Side-chain replacements in an antibody Fv against an HTH cro/C1-type domain-containing protein

The target is an HTH cro/C1-type domain-containing protein: MPIVVTLDVMMARRKMRGRDLAARVGITEANLSLLKSGKVKGVRFSTLEAICEALDCQPGDLLRWEE

Starting Fv (heavy chain H: and light chain L:, each numbered sequentially): VH: QVQLVQSGAEVKKPGSSVKVSCKASGGSISNSLISWVRQAPGQGLEWMGWITPKFGVANYAQKFQGRVIITADESSNTAYMELNSLKSEDTAVYYCAKQPNLPNQYENGKRRYSSFIWGQGTMVTVSS VL: DIVLTQTPLSLPVSLGDQASISCRSSQSLLRASGNNRLHWYLQKPGQSPKLLIYKASNRESGVPDRFSGSGSGTDFTLKISRVEAEDLGVYFCSQDRNLPPLTFGAGTKLELK

Predicted complex (target, then binder):
Amino acid sequence: MPIVVTLDVMMARRKMRGRDLAARVGITEANLSLLKSGKVKGVRFSTLEAICEALDCQPGDLLRWEE
Amino acid sequence: QVQLVQSGAEVKKPGSSVKVSCKASGGSISNSLISWVRQAPGQGLEWMGWITPKFGVANYAQKFQGRVIITADESSNTAYMELNSLKSEDTAVYYCAKQPNLPNQYENGKRRYSSFIWGQGTMVTVSS
Amino acid sequence: DIVLTQTPLSLPVSLGDQASISCRSSQSLLRASGNNRLHWYLQKPGQSPKLLIYKASNRESGVPDRFSGSGSGTDFTLKISRVEAEDLGVYFCSQDRNLPPLTFGAGTKLELK
């Protein structure tokens, strides 16, 4: 896939559990799981902002472009 | 403007439990974190834990793990803190505080940058 | 836990004096967003804490401009340009950088000489 989601790497660095992150972002654990796997077709900027706030990171820490 | 109103003062015996309520008006508790903080007489502030009311997910300070239960009831717009196995050193004013709205949560169609809002405090006295 | 150390713990003043209170953090409070998660509160006797300054330097609505906050990373300062009687009380710094936990400084009592 040309865009790789590295959310799980950042969660591990912050020792953030999935249920805690989902609650803080305001999404279900199922939706978080889809984000982690990269099976989503997109992500809302508001959701991305909430993830960055919760994980203390920039969007570039969560998304990489790889050919 | 959001206001937090807490239940009244309580006098308790050692070994008993107390449950303090924190009711919000002028806004919903569902879109934020609710923290509980206490202040013993003449002492500083001590964080006890928080809850995300929309999801019912609570986290506790290690000192209180196993003795404190923090809950929320969205339908009554009220958060609760229960402290068990009371000791004399638990004598303090207990505050609830609403954190700013979570980034992915909106109120009245807007993301609101609200200040930290504190309840008036609840004095809990533990004496034999 | 992030430890906040306030100095001084007691600050005697005359009305009209300039006052300065320091808060030092054991860890940087700077987030990736560029914001410092350091806040200042005033607690008057018998009252709950009232927010004065959020994110190091932003005055809360209704707070007079004689109050100012500065600093970044680990060192922060609250200044009052001309102390008035209603400014007396205990000033706390607090941090929510990693929420949880929330931690607080021990407080600085601003009192008349």
């Amino acid at each position: 896939m040309p865009i790789v989601v590295t959310l799980d790497v950042m969660m591990a660095r912050r020792k953030m559990r999935g249920r805690d992150l989902a609650a803080r972002v305001g999404i279900t654990e199922a939706n978080l799981s889809l984000l982690k796997s990269g099976k989503v077709k997109g992500v809302r900027f508001s959701t991305l902002e909430a993830i960055c706030e919760a994980l203390d990171c920039q969007p570039g820490d969560l998304l990489r472009w790889e050919e | 403007q959001v206001q937090l109103v807490q239940s009244g003062a309580e006098v308790k015996k050692p070994g008993s439990s107390v449950k303090v309520s924190c009711k919000a008006s002028g806004g919903s508790i569902s879109n934020s974190l609710i923290s509980w903080v206490r202040q013993a007489p003449g002492q500083g502030l001590e964080w006890m834990g928080w809850i995300t009311p929309k999801f019912g997910v609570a986290n506790y300070a290690q000192k209180f793990q196993g003795r404190v239960i923090i809950t929320a009831d969205e339908s009554s717009n009220t958060a609760y803190m229960e402290l068990n196995s009371l000791k004399s050193e638990d004598t303090a004013v207990y505050y609830c505080a609403k954190q700013p709205n979570l980034p992915n949560q909106y109120e009245n169609g807007k993301r609101r940058y609200s200040s930290f809002i504190w309840g008036q405090g609840t004095m809990v006295t533990v004496s034999s | 836990d992030i430890v906040l150390t306030q100095t001084p713990l007691s600050l005697p003043v005359s009305l009209g004096d300039q006052a300065s209170i320091s808060c030092r953090s054991s860890q940087s409070l700077l987030r990736a967003s560029g914001n410092n998660r350091l806040h200042w509160y005033l607690q008057k006797p018998g009252q709950s804490p009232k927010l004065l300054i959020y994110k190091a330097s932003n005055r809360e609505s209704g707070v007079p401009d004689r109050f100012s906050g500065s600093g970044s990373g680990t060192d922060f300062t609250l200044k009052i340009s001309r102390v008035e009687a209603e400014d007396l009380g205990v000033y706390f710094c607090s941090q929510d950088r990693n929420l949880p936990p929330l931690t607080f400084g021990a407080g600085t009592k601003l009192e008349l000489k």

Every structure and binding outcome here comes from computation, and none has been measured.

1. H:Phe55 lies against target Ala23, Gly26 and Ile27, and L:Arg37 forms a salt bridge with target Glu53. What does H:F55Y/L:R37K do? Result: The variant underperforms the starting design in silico. The tyrosine hydrogen-bonds to the backbone of target Ile27 and Thr28, and the lysine keeps the bridge. However, H:Trp50 leaves target Arg24 and H:Asn104 loses its bond to target Val25, which may outweigh the gains.

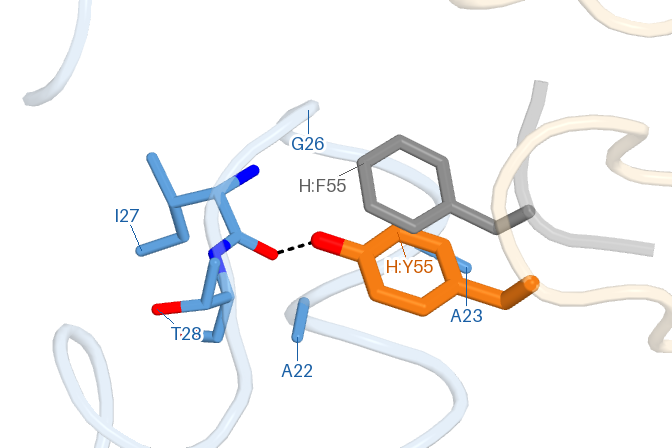
H:F55Y beside target Ala23, Ile27 and Thr28, with the old side chain gray, the new one orange and target residues blue. The close-ups each come from a single predicted structure, whose polar contacts are dashed; the text follows the consensus of the predictions, so the two can differ.

2. H:Gln105 grazes target Gly26, while L:Arg37 pairs with target Glu53. How does H:Q105N/L:R37V fare? Result: The modelled interaction gets weaker. Neither new residue holds a steady target contact. Losing the light-chain charge is a plausible cause, even though H:Arg111 picks up a bridge to the same glutamate.

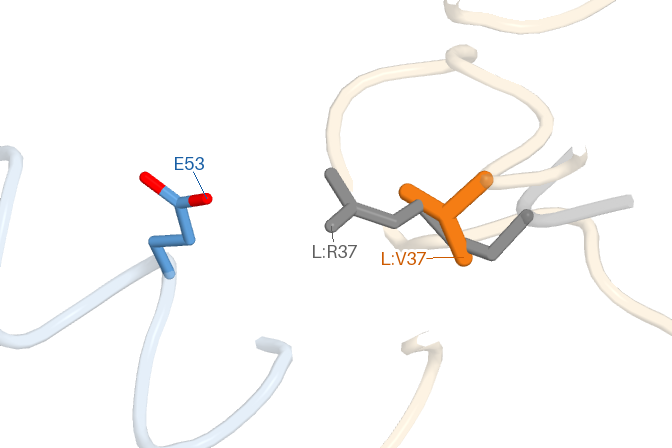
L:R37V beside target Glu53.

3. H:Phe55 covers target Ala23, Gly26 and Ile27, and H:Pro103 rests on target Ala50 and Glu53. What follows from H:F55W/H:P103L? Result: The pair is predicted to be beneficial and becomes the incumbent, the design that later variants build on. In a shifted pose, the tryptophan also reaches target Ala22 and hydrogen-bonds with target Arg19 and Ile27. H:Leu103 and H:Leu102 bond backbone to backbone with target Val25 and Arg24, respectively. A broader ring and the backbone NH that proline lacks may both help, but their effects are not separated.

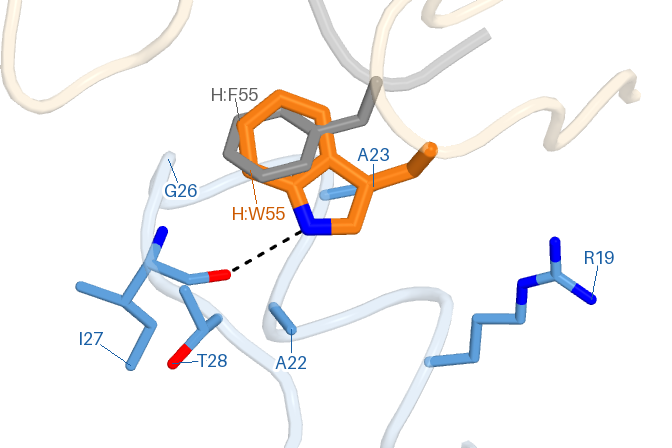
H:F55W among target Arg19, Ala22, Ala23, Gly26 and Ile27.

4. H:Leu102 nestles among target Arg24, Val25, Ala50, Glu53 and Ala54. Does switching isomers with H:L102I matter? Result: The variant underperforms the incumbent in silico. Isoleucine keeps the backbone bond to target Arg24 but drops target Val25, and H:Trp55 loses its bond to target Ile27. Branching nearer the backbone probably fits this spot less well.

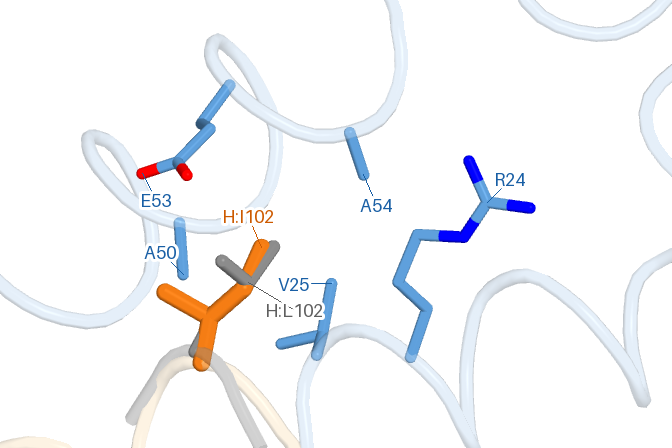
H:L102I among target Arg24, Val25, Ala50, Glu53 and Ala54.

5. H:Asn101 sits against target Val25 and Gly26, and L:Ser33 brushes target Gln58. What happens with H:N101D/L:S33P? Result: The combination is predicted to be strongly deleterious. No reliable binding arrangement emerges, so contacts cannot explain the loss or assign it to either replacement.

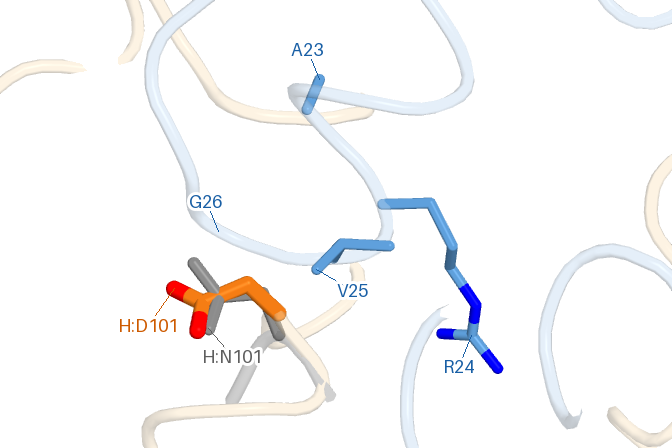
H:N101D with target Ala23, Arg24, Val25 and Gly26.

6. H:Leu102 touches target residues including Arg24 and Ala54, while L:Arg31 bridges to target Asp56 and bonds to the target Glu53 backbone. What about H:L102W/L:R31K? Result: The modelled interaction gets much weaker. Tryptophan keeps its backbone bond but no longer packs against target Arg24 or Ala54, and lysine bridges to target Glu53 instead. The ring may be too bulky, although the altered charge pairing could contribute.

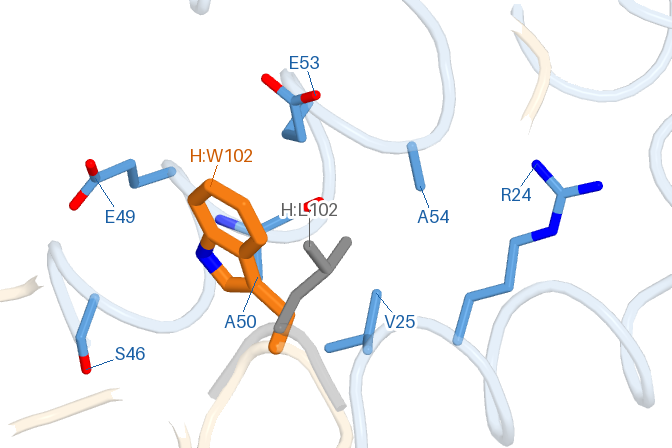
H:L102W among target Arg24, Val25, Ala50, Glu53 and Ala54.

7. H:Leu103 bonds to the target Val25 backbone, and H:Tyr106 leans on target Ser46. How does H:L103P/H:Y106N compare? Result: In silico, it underperforms the incumbent. Proline touches only target Glu49, and asparagine finds no lasting partner. Proline's inability to donate a backbone hydrogen bond is one likely factor, and the missing aromatic ring another.

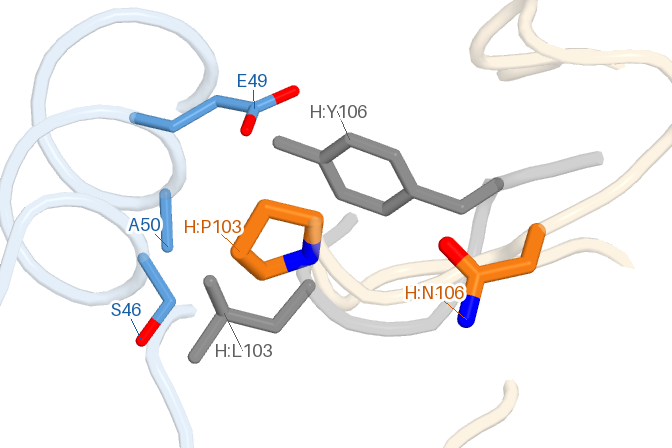
H:L103P/H:Y106N near target Ser46, Glu49 and Ala50, with the old binder laid onto the new pose.

8. H:Arg112 has no stable target contact, while L:Ala32 lies on target Asp56 and Cys57 and bonds through its backbone to target Asp56 and Gln58. What does H:R112G/L:A32V bring? Result: The modelled interaction gets stronger, and both replacements are carried forward. Valine keeps alanine's contacts. Elsewhere, H:Val57 meets target Ala23 and L:Arg37 no longer sits near the like charge of target Arg24, though H:Arg111 loses a bridge to target Glu53. Snugger packing and less repulsion may explain the gain, which cannot be credited to either replacement alone.

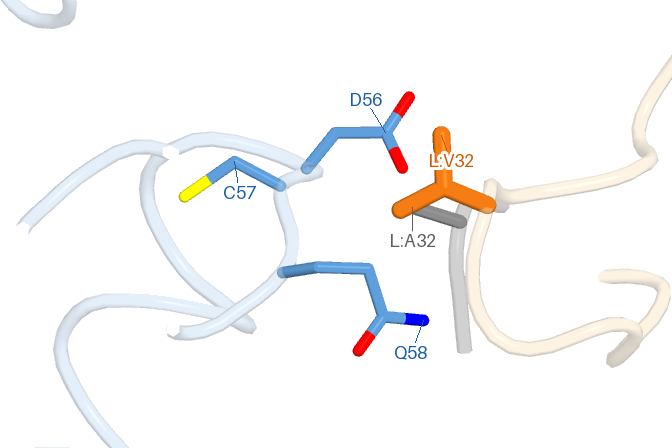
L:A32V beside target Asp56, Cys57 and Gln58.

9. H:Leu102 now contacts target Arg24, Ala50, Glu53 and Ala54. How does H:L102I behave in this incumbent? Result: It underperforms by a wide margin in silico. Isoleucine touches only target Arg24 and Val25 and loses the backbone bond. This suggests that the site depends on leucine's shape as well as its hydrophobicity.

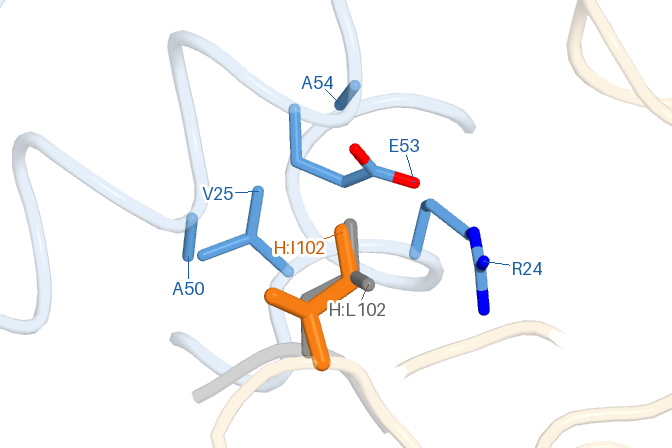
H:L102I with target Arg24, Val25, Ala50, Glu53 and Ala54.

10. H:Tyr106 lies along target Ser46, Glu49 and Ala50 and hydrogen-bonds to target Glu53. What is the effect of H:Y106E? Result: The replacement is predicted to be deleterious. Glutamate makes no steady contact, probably because it lacks the ring's surface and brings negative charge toward an acidic helix.

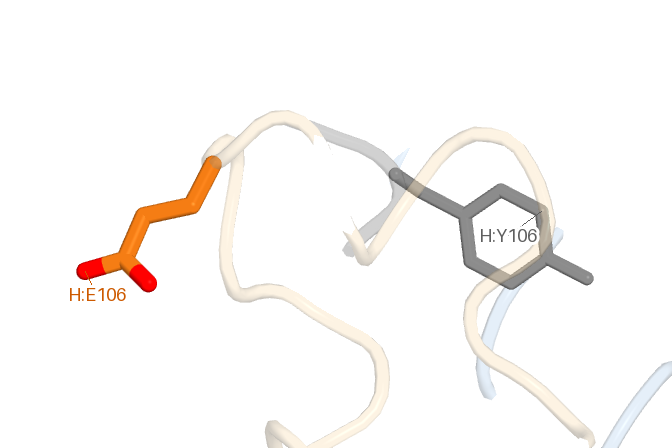
H:Y106E with the old binder laid onto the new pose and no target residue close enough to draw.

11. H:Thr52 rests on target Ala23. What comes of H:T52A? Result: This variant outperforms the incumbent in silico and takes its place. Alanine keeps the contact, and H:Arg111 gains a salt bridge with target Glu49. A smaller side chain may let the surfaces settle together, though the local contacts show no clear cause.

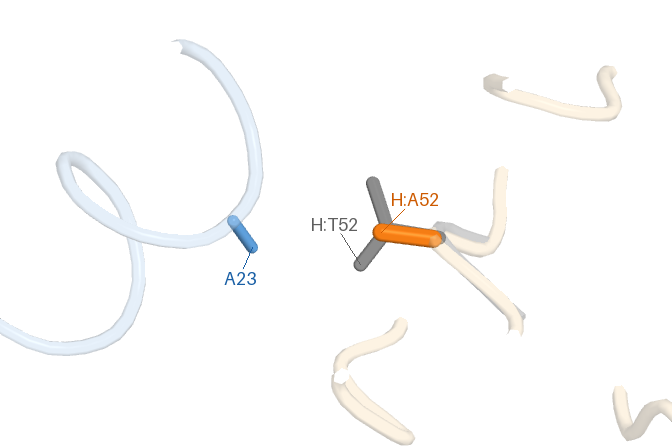
H:T52A beside target Ala23.

12. L:Leu99 lies against target Arg24. Does L:L99T change anything? Result: It is predicted to be neutral, so the incumbent stays. Threonine touches the same arginine, suggesting some tolerance here, although H:Arg111 loses its bridge to target Glu49.

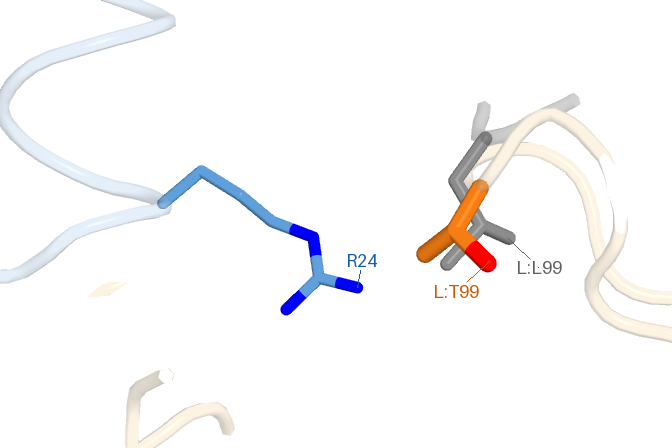
L:L99T beside target Arg24.

13. H:Tyr106 spans target Ser46, Glu49, Ala50 and Glu53, and H:Arg111 pairs with target Glu49. How does H:Y106Q/H:R111N fare? Result: The modelled interaction gets far weaker. Glutamine reaches only target Ser46, asparagine holds no contact, and H:Glu107 loses its bridge to target Arg44. Reduced packing and lost charge pairing probably both matter.

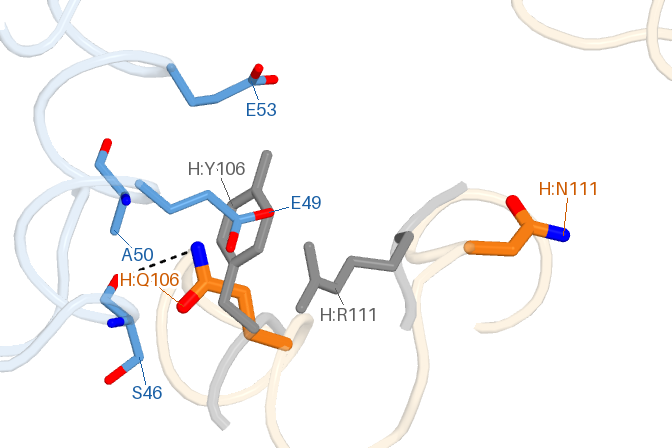
H:Y106Q/H:R111N near target Ser46, Glu49, Ala50 and Glu53.

14. H:Tyr106 and L:Arg31 both hydrogen-bond to target Glu53, and the arginine also bridges to target Asp56. What does H:Y106K/L:R31F do? Result: A strongly deleterious effect is predicted. Lysine fails to engage the acidic helix, so positive charge seems no substitute for the ring. Phenylalanine touches target Glu53 and Asp56 but cannot make arginine's polar bonds, which may add to the loss.

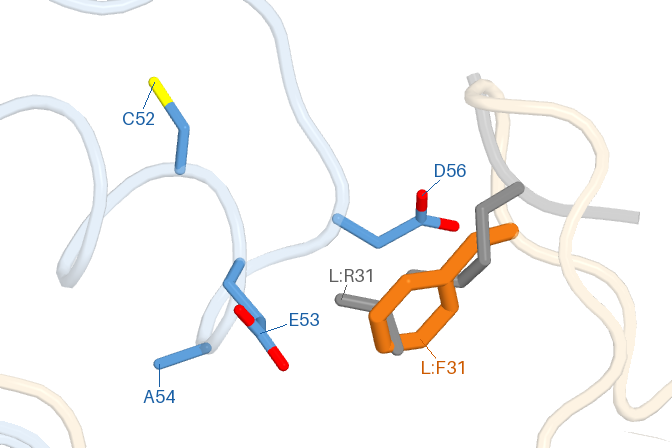
L:R31F near target Cys52, Glu53, Ala54 and Asp56.

15. H:Leu102 fits between target Arg24, Ala50, Glu53 and Ala54, and L:Arg97 bridges to target Asp56. What follows from H:L102N/L:R97H? Result: The variant greatly underperforms in silico. Asparagine only skims target Arg24 and Ala50, and histidine scarcely reaches target Asp56. Giving up hydrophobic packing and a salt bridge together is the likely cost.

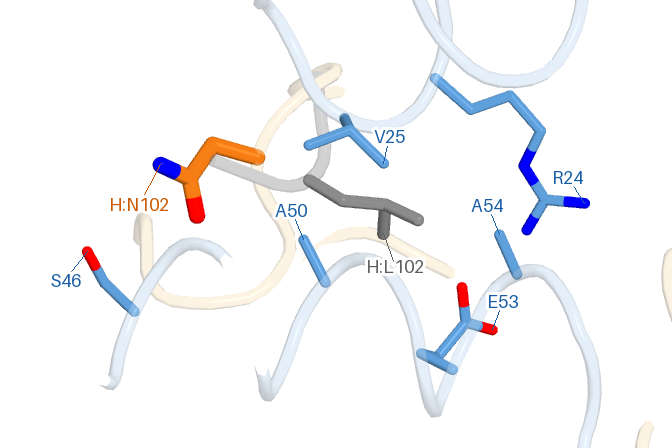
H:L102N among target Arg24, Val25, Ala50, Glu53 and Ala54.

16. H:Asn101 contacts target Val25 and Gly26. What happens with H:N101L? Result: The modelled interaction gets much weaker. The pose moves, leucine holds only a backbone bond to target Arg24, and both H:Trp50 and H:Trp55 lose contacts. Since the aspartate variant also fares poorly, a small, neutral, polar side chain may suit this position.

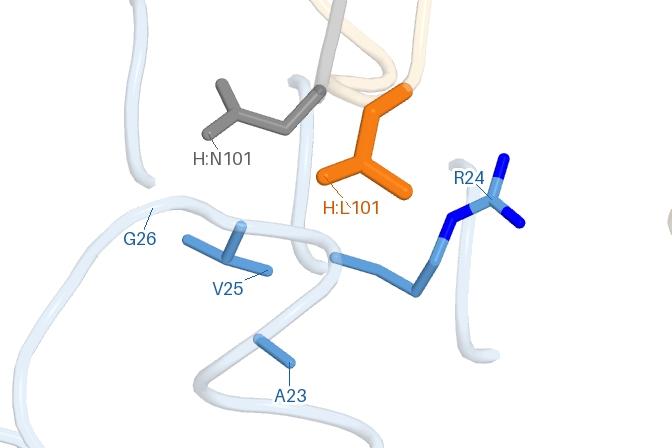
H:N101L with target Ala23, Arg24, Val25 and Gly26.

17. H:Asn59 just reaches target Asp20, and L:Val32 engages target Asp56, Cys57 and Gln58. How does H:N59S/L:V32D compare? Result: The pair is predicted to be deleterious. Serine hydrogen-bonds to target Asp20 and aspartate bridges to target Arg14. However, the new negative charge sits beside target Asp56, and contacts with target Cys57 and Gln58 disappear, perhaps outweighing the added bonds.

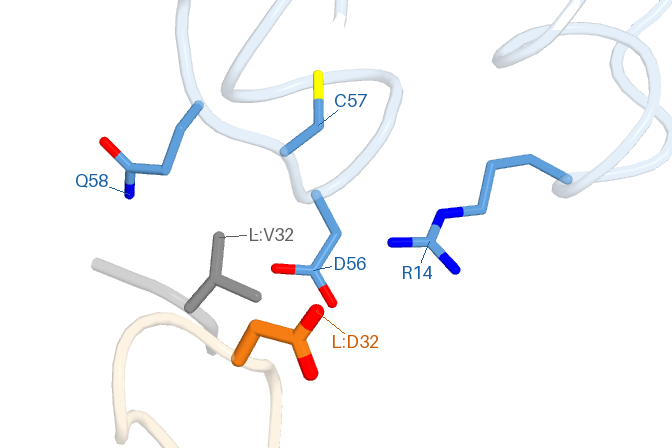
L:V32D near target Arg14, Asp56, Cys57 and Gln58.

The best design is variant 11, which carries H:T52A/H:F55W/H:P103L/H:R112G/L:A32V. It far outperforms the start in silico and has a confidently predicted interface.

Final Fv: VH: QVQLVQSGAEVKKPGSSVKVSCKASGGSISNSLISWVRQAPGQGLEWMGWIAPKWGVANYAQKFQGRVIITADESSNTAYMELNSLKSEDTAVYYCAKQPNLLNQYENGKRGYSSFIWGQGTMVTVSS VL: DIVLTQTPLSLPVSLGDQASISCRSSQSLLRVSGNNRLHWYLQKPGQSPKLLIYKASNRESGVPDRFSGSGSGTDFTLKISRVEAEDLGVYFCSQDRNLPPLTFGAGTKLELK

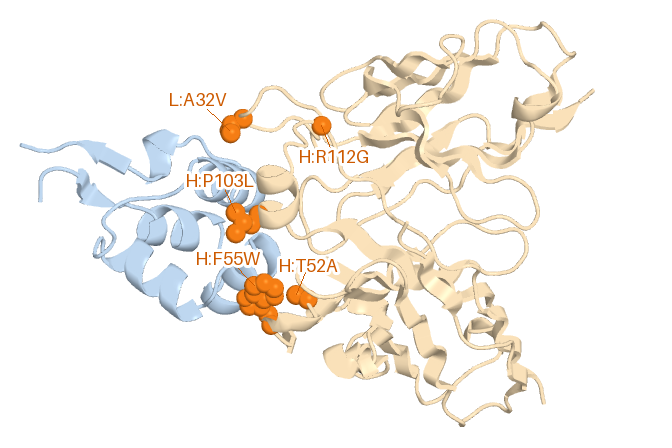
The whole final complex, with the target pale blue, the binder pale orange and side chains that differ from the start as orange spheres.

What does this target want from a binder? The predictions favor a heavy-chain CDR3 that pairs backbones with target Arg24 and Val25 through H:Leu102 and H:Leu103, flanked by a neutral H:Asn101 and an aromatic H:Tyr106 along the helix from target Ser46 to Glu53. Around target Ala23, they favor a small H:Ala52 and, with H:Leu103 present, a broad H:Trp55. The acidic patch of target Glu49, Glu53 and Asp56 is met by H:Arg111, L:Arg37, L:Arg31 and L:Arg97, with a compact, uncharged L:Val32 alongside, while L:Leu99 tolerates threonine.

The predictions argue against isoleucine in place of H:Leu102, leucine in place of H:Asn101 and glutamate in place of H:Tyr106. Paired replacements also caution, less conclusively, against a bulky or polar residue at H:102, proline at H:103, other nonaromatic residues at H:106, negative charge at H:101 or L:32, and removing the arginines that face the acidic patch.